# Reading a minibinder interface on methylmalonyl-CoA epimerase

A phenylalanine stands out at this site on bacterial methylmalonyl-CoA epimerase: it is the only aromatic target side chain that the starting 90-residue minibinder packs against. Every structure and outcome here is computed, and none rests on a binding measurement.

Target sequence: MKLNKIAHIGIAVQSVDIALRTYRDVLGMDYQGTVELTTRGLRIAFLNVGDTLIELLEPLTPTSEISNFLQKRGEGVHHVCFEVDDIVEALSLTEQGGVKLIQREPSLGAEGLPVAFLHPKSCHGVLVEFLEKSGGPTHVQLQADLSGSTP

Starting binder: MAKILESAEIPKTKDYKKKVVYVFPVEEVTKEDIAKVAKEKLGFKGFKIIDQKEIKKYRGKLIFRKEKGKETLRIWVDSNGLLIISKFER

Computed backbone of the complex, before any changes:
């Protein structure tokens, strides 16, 4: 198993608009835009810092896990995400190494890629996330019929 | 068409110039819906998706991947029963 890079650091904030004053306007991070992800109940601002992404995470619903984090801990670093080549393999090897998982199967991440969290008790209190890069392996064979013409 | 739960363009990053995602509930989406979104919204034409019954068994797995130049189409089902159709441009 190889961790390719820190894919992103997620920071829980009360308001993306307010936090952007610090991270974009004062610290000069390369702001790329904000999206609302209904399936996650989140508003997310994306900022580039070198090869790493900063995600500012504002909850849109009281049921968002970010709402719970803010209530219990306030604003702060929510999780660190590492890019892997094959998330299913990475999760299996991690569990074989004695690390507890929150989930065994990937879910949709904020970047539109497969993600999964490790259990923070096995990570010294850090919520660790894996993210599979877009070129990750195919675990299922599909047949594609390309009978139409390309323009 | 089944209800689209999410339609989003994810901002540009160092790794990707453009990322677009469409999200459906896997229990409601048809192969015709998938093909229509891939063709009409994402520009991937002339392909056929597998039988709908087979889609449901691929939770947490990549169903289909197609590259066209610098663009990649991905279709997969996540652990929460969401079918995701996405296009990534490098």
């Amino acid at each position: 198993m190889k961790l390719n890079k820190i894919a992103h650091i997620g920071i829980a904030v009360q308001s993306v608009d307010i936090a952007l004053r610090t991270y974009r306007d004062v610290l000069g991070m390369d702001y790329q835009g904000t999206v609302e992800l209904t399936t996650r109940g989140l508003r997310i601002a994306f900022l580039n810092v070198g090869d790493t992404l900063i995600e500012l995470l504002e909850p849109l619903t009281p049921t968002s896990e970010i709402s719970n984090f803010l209530q219990k801990r306030g604003e702060g670093v929510h999780h660190v995400c590492f890019e892997v080549d094959d998330i299913v393999e990475a999760l299996s090897l991690t569990e074989q190494g004695g690390v507890k998982l929150i989930q065994r199967e990937p879910s949709l991440g904020a970047e539109g890629l497969p993600v999964a969290f490790l259990h923070p008790k096995s990570c010294h209190g850090v919520l660790v996330e894996f993210l599979e890069k877009s070129g990750g392996p195919t675990h299922v064979q599909l047949q594609a019929d390309l009978s139409g013409s390309t323009p | 068409m089944a209800k689209i739960l999410e339609s989003a363009e994810i901002p540009k990053t160092k790794d990707y110039k453009k990322k677009v995602v469409y999200v459906f509930p896997v229990e409601e989406v048809t192969k015709e819906d998938i093909a229509k979104v891939a063709k009409e919204k994402l520009g991937f034409k002339g392909f056929k998706i597998i039988d709908q019954k087979e889609i449901k068994k691929y939770r947490g797995k990549l169903i289909f991947r197609k590259e066209k130049g610098k663009e990649t189409l991905r279709i997969w089902v996540d652990s929460n029963g969401l079918l995701i159709i996405s296009k990534f441009e490098r």

Replacements are always in the binder. Each variant is compared with the reference, meaning the best design so far.

## Variant 1: W76L/S79Y

Strand residue Trp76 lies against target Ser107, Leu108, Leu113 and Pro114, while loop residue Ser79 touches target Glu105 and hydrogen-bonds to the Pro106 backbone. This variant is a far poorer predicted binder and has no reliable docked position. Leucine probably covers too little of the hydrophobic patch, or tyrosine crowds the loop.

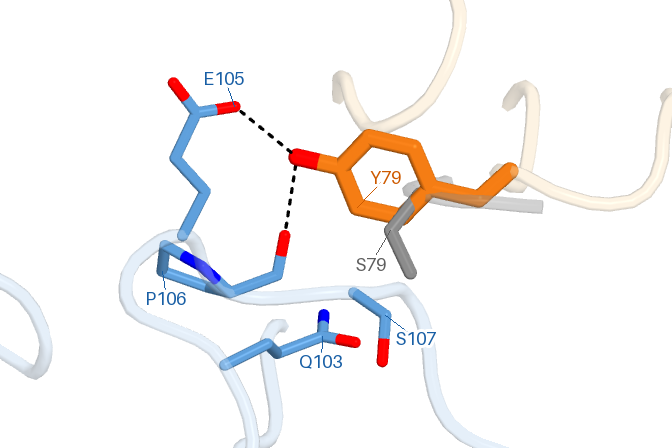
S79Y near target Glu105, Pro106 and Ser107, with the old side chain gray, the new one orange and target residues blue. Throughout, dashed lines are the polar contacts of just the one model drawn; the text counts only contacts that most of the models share.

## Variant 2: K66E/D78S

Both are strand positions: Lys66 rests on target Leu146, and Asp78 touches target Ser107 and hydrogen-bonds to the Leu108 backbone. Predicted binding is reduced. Glu66 finds no lasting partner, and Ser78 keeps only the Ser107 contact. Serine may be too short to replace the carboxylate as an acceptor, though either loss could matter.

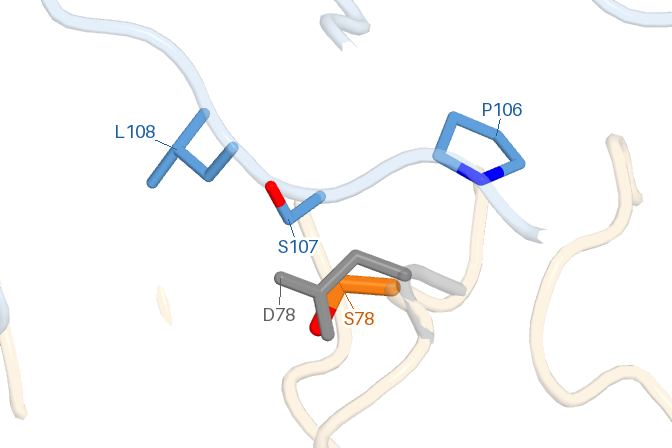
D78S beside target Pro106, Ser107 and Leu108.

## Variant 3: Y16G/G46N

Strand residue Tyr16 packs and hydrogen-bonds with target Ser134, and loop residue Gly46 pairs its backbone with target Ser147. The replacements are expected to hurt. Gly16 loses its hold, Asn46 only leans on Ser147, and binder Asp15 loses its salt bridge to target Lys5. Removing the ring may loosen the neighboring loop.

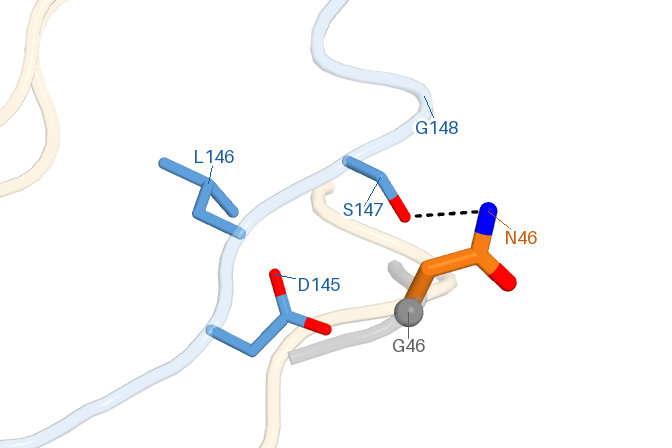
G46N near target Asp145, Leu146 and Ser147.

## Variant 4: E6K/E9D

In the first strand, Glu6 packs against target Leu37 and Thr38 and hydrogen-bonds to the backbone of Thr38 and Thr39. Glu9 grazes target Val35. The pair is predicted to destabilize the complex severely. Asp9 still grazes Val35, but Lys6 only brushes Leu37. E6K is the likelier cause, since lysine's amine cannot accept hydrogen bonds from backbone NH groups.

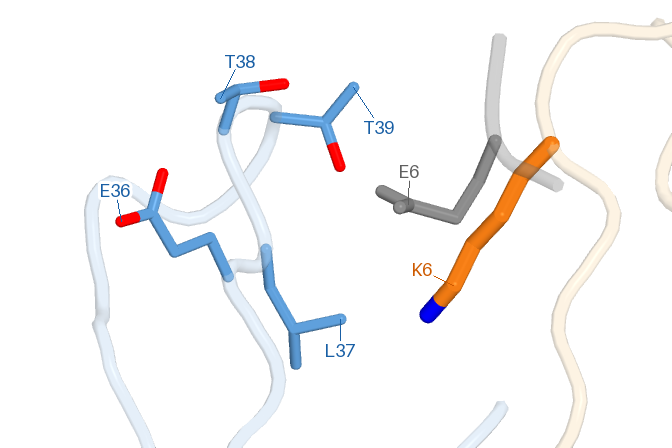
E6K beside target Leu37, Thr38 and Thr39.

## Variant 5: P11H/D15Y

Loop residue Pro11 nestles against target Gln32, Gly33, Val35 and Phe46, the site's phenylalanine. Nearby Asp15 forms a salt bridge with target Lys5, close to the like-charged Glu83. Predicted binding is sharply reduced, and the model cannot place the binder with confidence. Histidine may fit the proline's niche badly, and tyrosine lacks the charge for the bridge.

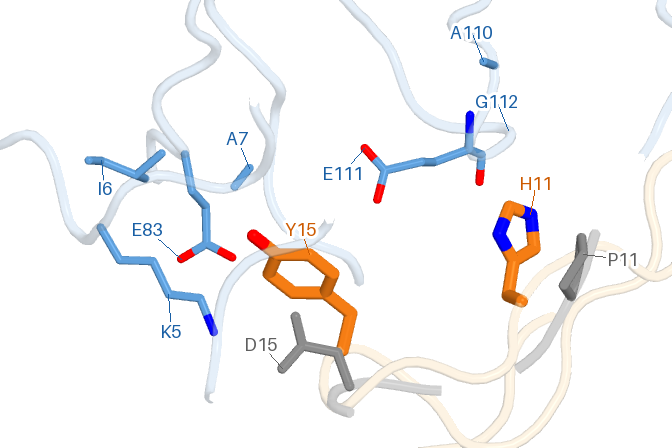
P11H and D15Y with target Lys5, Glu83 and Glu111.

## Variant 6: K14P/R65K

Loop residue Lys14 skims target Asn48 and Gly50, and strand residue Arg65 skims target Ser134 through Gly136. The result is a better predicted binder and becomes the reference.

Pro14 packs against target Asn48, Asp51 and Thr52, while Lys65 stays peripheral. Binder Lys12 and Ile50 gain backbone hydrogen bonds to target Asn48 and Gln143, respectively. Proline plausibly stiffens the loop in a shape that fits, but its effect is not isolated.

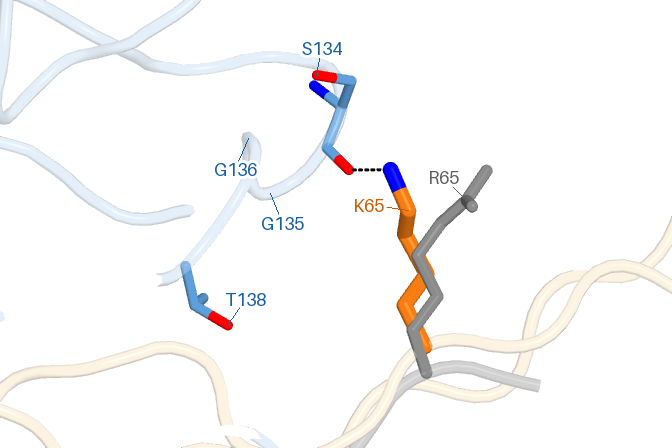
R65K near target Ser134, Gly135 and Gly136.

## Variant 7: E6S/K48F

Glu6 still hydrogen-bonds to target Thr38 and Thr39, and loop residue Lys48 pairs its backbone with target Asp145. These replacements are expected to hurt badly, and no dependable pose emerges. Serine, like lysine earlier, lacks glutamate's carboxylate, which suggests that this group matters. Phe48 could share the blame.

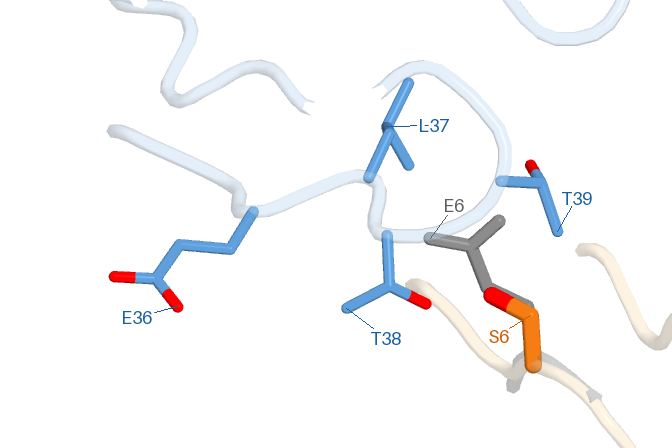
E6S, laid onto the earlier design's pose, beside target Leu37, Thr38 and Thr39.

## Variant 8: E9K/L62T

Glu9 is at the rim by target Val35, and strand residue Leu62 rests on target Thr138. Predicted binding is essentially unchanged, so the reference stays. Lys9 remains marginal, and Thr62 just reaches target Glu132 and His139. Position 9 seems to tolerate a charge reversal, perhaps because it makes so little contact.

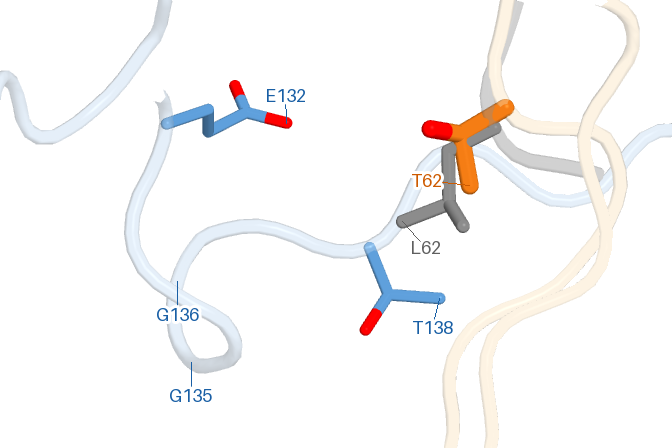
L62T near target Glu132, Gly136 and Thr138.

## Variant 9: I49L/Y58F

These loop residues meet the target's C-terminal tail, Ile49 at Leu142 and Tyr58 at Val140. The variant is neither a better nor a poorer predicted binder. Leu49 makes no persistent contact, but Phe58 covers both Val140 and Leu142, so gains and losses may cancel.

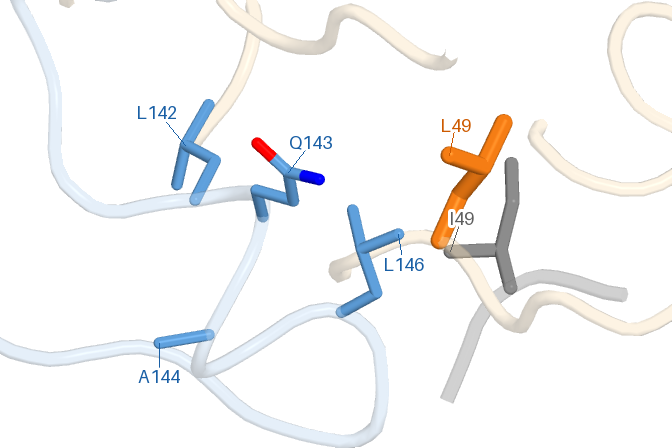
I49L near target Leu142, Gln143 and Ala144.

## Variant 10: R59K/F64L

Loop residue Arg59 brushes target Glu105, and strand residue Phe64 lies on target Leu142 and Ala144. Little changes in predicted binding. Lys59 keeps the charge and the faint contact, while Leu64 only grazes Ala144. The ring's packing on the tail appears dispensable here.

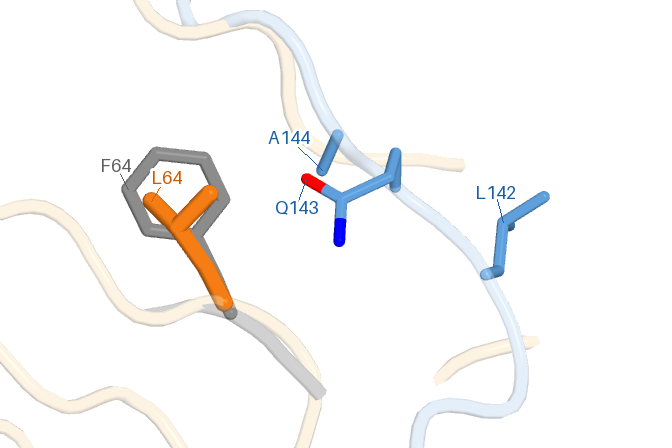
F64L near target Leu142, Gln143 and Ala144.

## Variant 11: I50K/G60E

Loop residue Ile50 packs and pairs its backbone with target Gln143, and strand residue Gly60 lightly touches target Glu105 and Pro106. The pair is expected neither to help nor to hurt. Lys50 keeps the backbone bond and adds a salt bridge to target Asp145, while Glu60 has no stable contact. Exposed salt bridges often yield little because water competes for both charges.

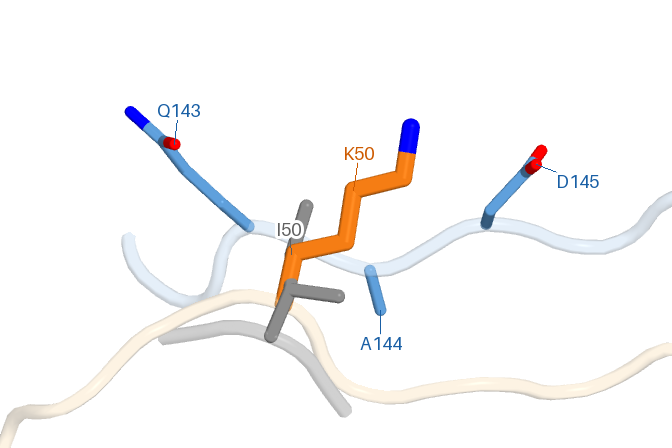
I50K beside target Gln143, Ala144 and Asp145.

## Variant 12: P11W/Y16E

Pro11 occupies its niche by target Val35 and Phe46, and Tyr16 only skims target Leu113 and Lys133 in this reference. Predicted binding is greatly reduced. Glu16 hydrogen-bonds to target Ser134, but Trp11 merely brushes target Gln32 and Leu53, and binder Lys12 and Pro14 lose contacts. As with histidine, a large ring at position 11 probably displaces the loop, though Glu16 may contribute.

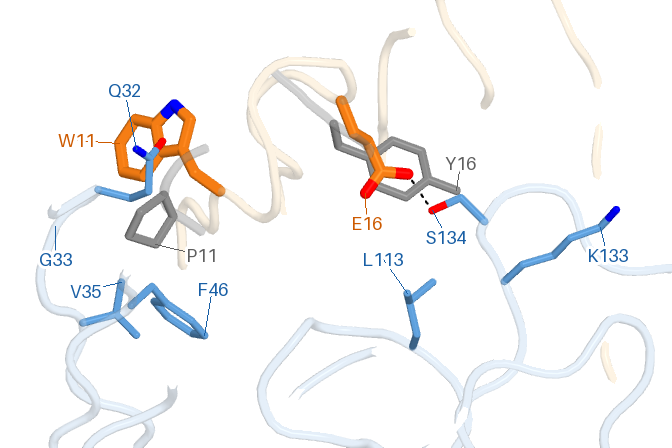
P11W and Y16E with target Gln32, Val35, Phe46, Lys133 and Ser134.

## Variant 13: V23F/F44L

Strand residue Val23 just reaches target Thr39 and Leu108, and loop residue Phe44 packs against target Leu146. This is a much poorer predicted binder. Phe23 now packs on Leu108, while Leu44 keeps only a light touch on Leu146. Those contacts hardly explain so large a drop, and disturbed packing within the binder is one possibility.

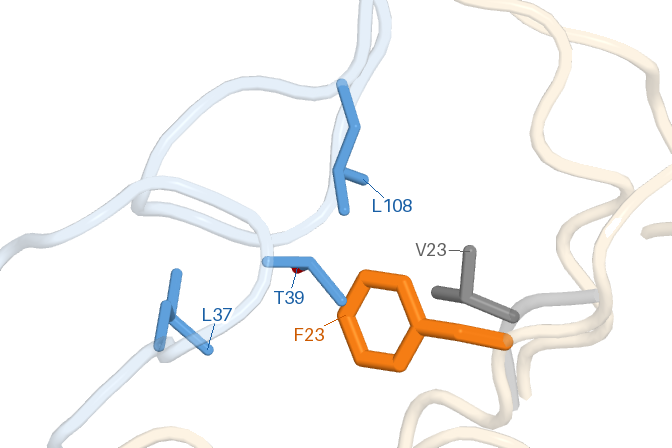
V23F near target Leu37, Thr39 and Leu108.

## Variant 14: A8L/L62T

Ala8, in the first strand, grazes target Leu37, and Leu62 sits on target Thr138. Together the replacements are predicted to stabilize the complex, and both carry forward into the new reference.

Leu8 lightly touches target Glu36 and Leu37, Thr62 keeps the Thr138 contact, and binder Glu6 gains a hydrogen bond to target Thr38. L62T brought no gain alongside E9K, which hints at A8L without proving it. The Glu6 bond also appears in variants that do not improve, so the contacts explain little.

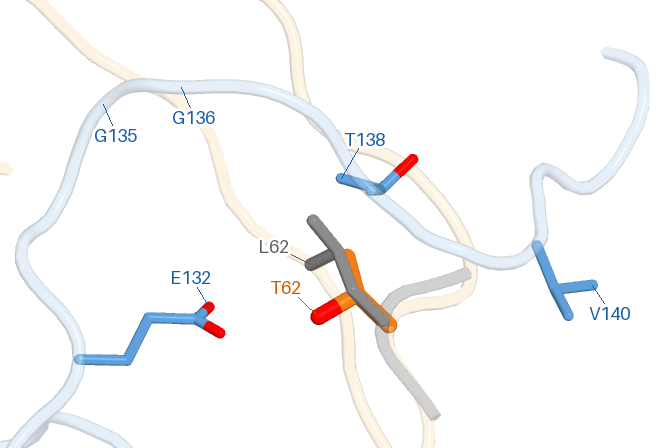
L62T near target Glu132, Thr138 and Val140.

## Variant 15: E9S/Y16R

Glu9 still skims target Val35, while Tyr16 packs on target Ser134 and hydrogen-bonds to its backbone. The variant is predicted to destabilize the complex. Ser9 stays marginal, and Arg16 trades Ser134 for a salt bridge with target Glu111. Binder Phe88 also loses its packing on target Gly112 and Leu113. The tyrosine ring may help seat this region in a way that a charge cannot.

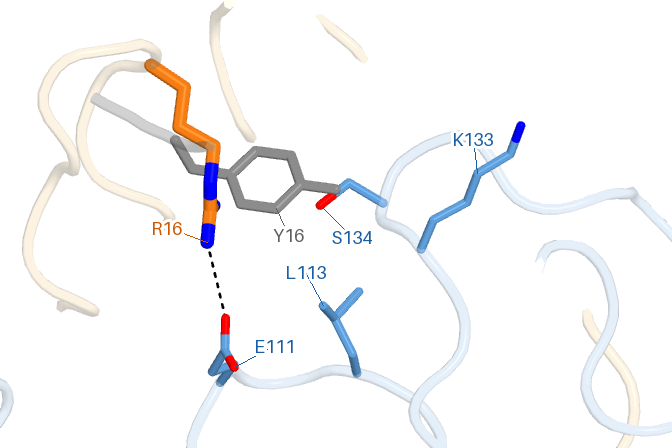
Y16R near target Glu111, Leu113 and Ser134.

## Variant 16: Y58Q/K61R

Tyr58 covers target Val140 and Leu142, and strand residue Lys61 brushes Val140. Predicted binding stays about level, and the reference holds. Gln58 keeps only Val140, while Arg61 packs on target Val88, His139 and Val140 and forms a salt bridge with Glu105. Binder Ile49 and Asp51 lose contacts farther along the tail, so the grip seems to shift without tightening.

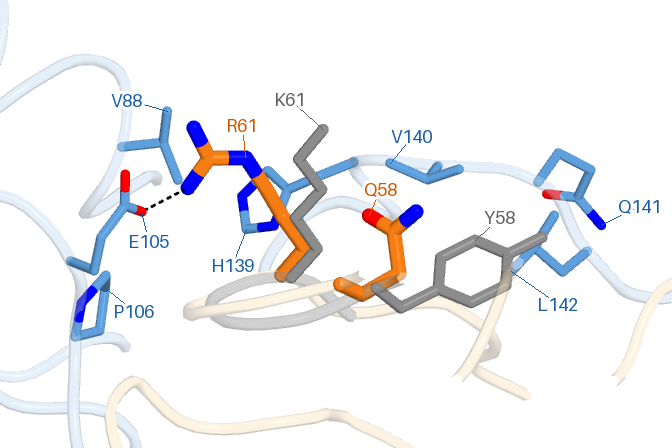
Y58Q and K61R with target Glu105, His139, Val140 and Leu142.

## Variant 17: V21T/I49E

Strand residue Val21 grazes target Gly112, and Ile49 packs against target Leu142. These replacements are expected to hurt. Thr21 makes the same faint contact, while Glu49 only brushes target Ala144, and binder Ile50 and Asp51 lose tail contacts. Leu49 also gave up Leu142 with no net penalty, so the cost may lie in the new charge or in the polar Thr21.

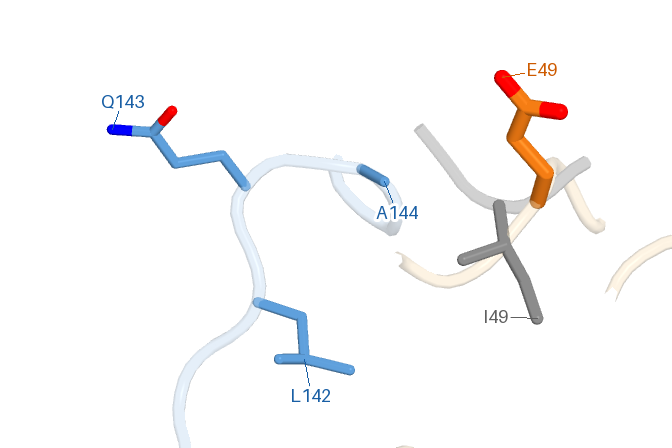
I49E near target Leu142, Gln143 and Ala144.

## The best design

Variant 14 is the best overall. It carries A8L/K14P/L62T/R65K and is a far better predicted binder than the start, with a confidently modelled interface.

Final binder: MAKILESLEIPKTPDYKKKVVYVFPVEEVTKEDIAKVAKEKLGFKGFKIIDQKEIKKYRGKTIFKKEKGKETLRIWVDSNGLLIISKFER

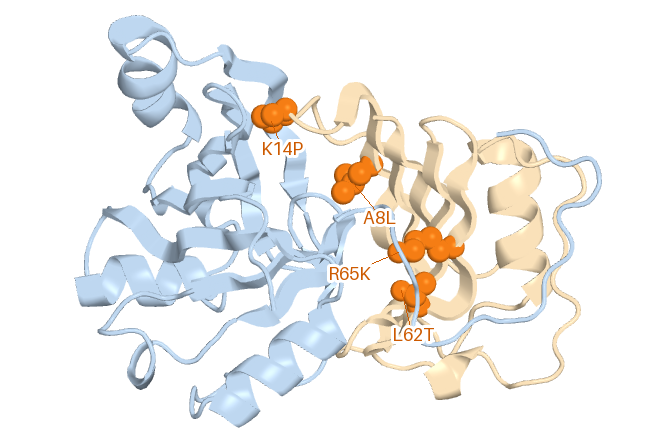
The final complex, with the target pale blue, the binder pale orange and the side chains that differ from the start as orange spheres.

## What this target wants

Because the replacements come in pairs, each positional preference is an inference. The predictions favor a carboxylate at binder position 6 to meet the backbone of target Thr38 and Thr39, and a compact proline at 11 against target Val35 and Phe46. In the same loop they favor proline at 14 and an acid at 15 facing target Lys5, followed by tyrosine at 16 near target Ser134.

At the patch formed by target Leu108, Leu113 and Pro114, they favor the broad ring of binder Trp76, with Asp78 and a small Ser79 bonding to the neighboring target backbone. The target's tail is held by backbone pairing and hydrophobic packing, and it tolerates more variation.

The predictions argue against bulky rings at binder positions 11, 23 and 79, against shrinking Trp76 or Phe44, and against losing Glu6 or placing an acid at 49. None of the variants that add a salt bridge improves predicted binding, so preserving the close packing and the hydrogen bonds to target backbone looks like the better priority.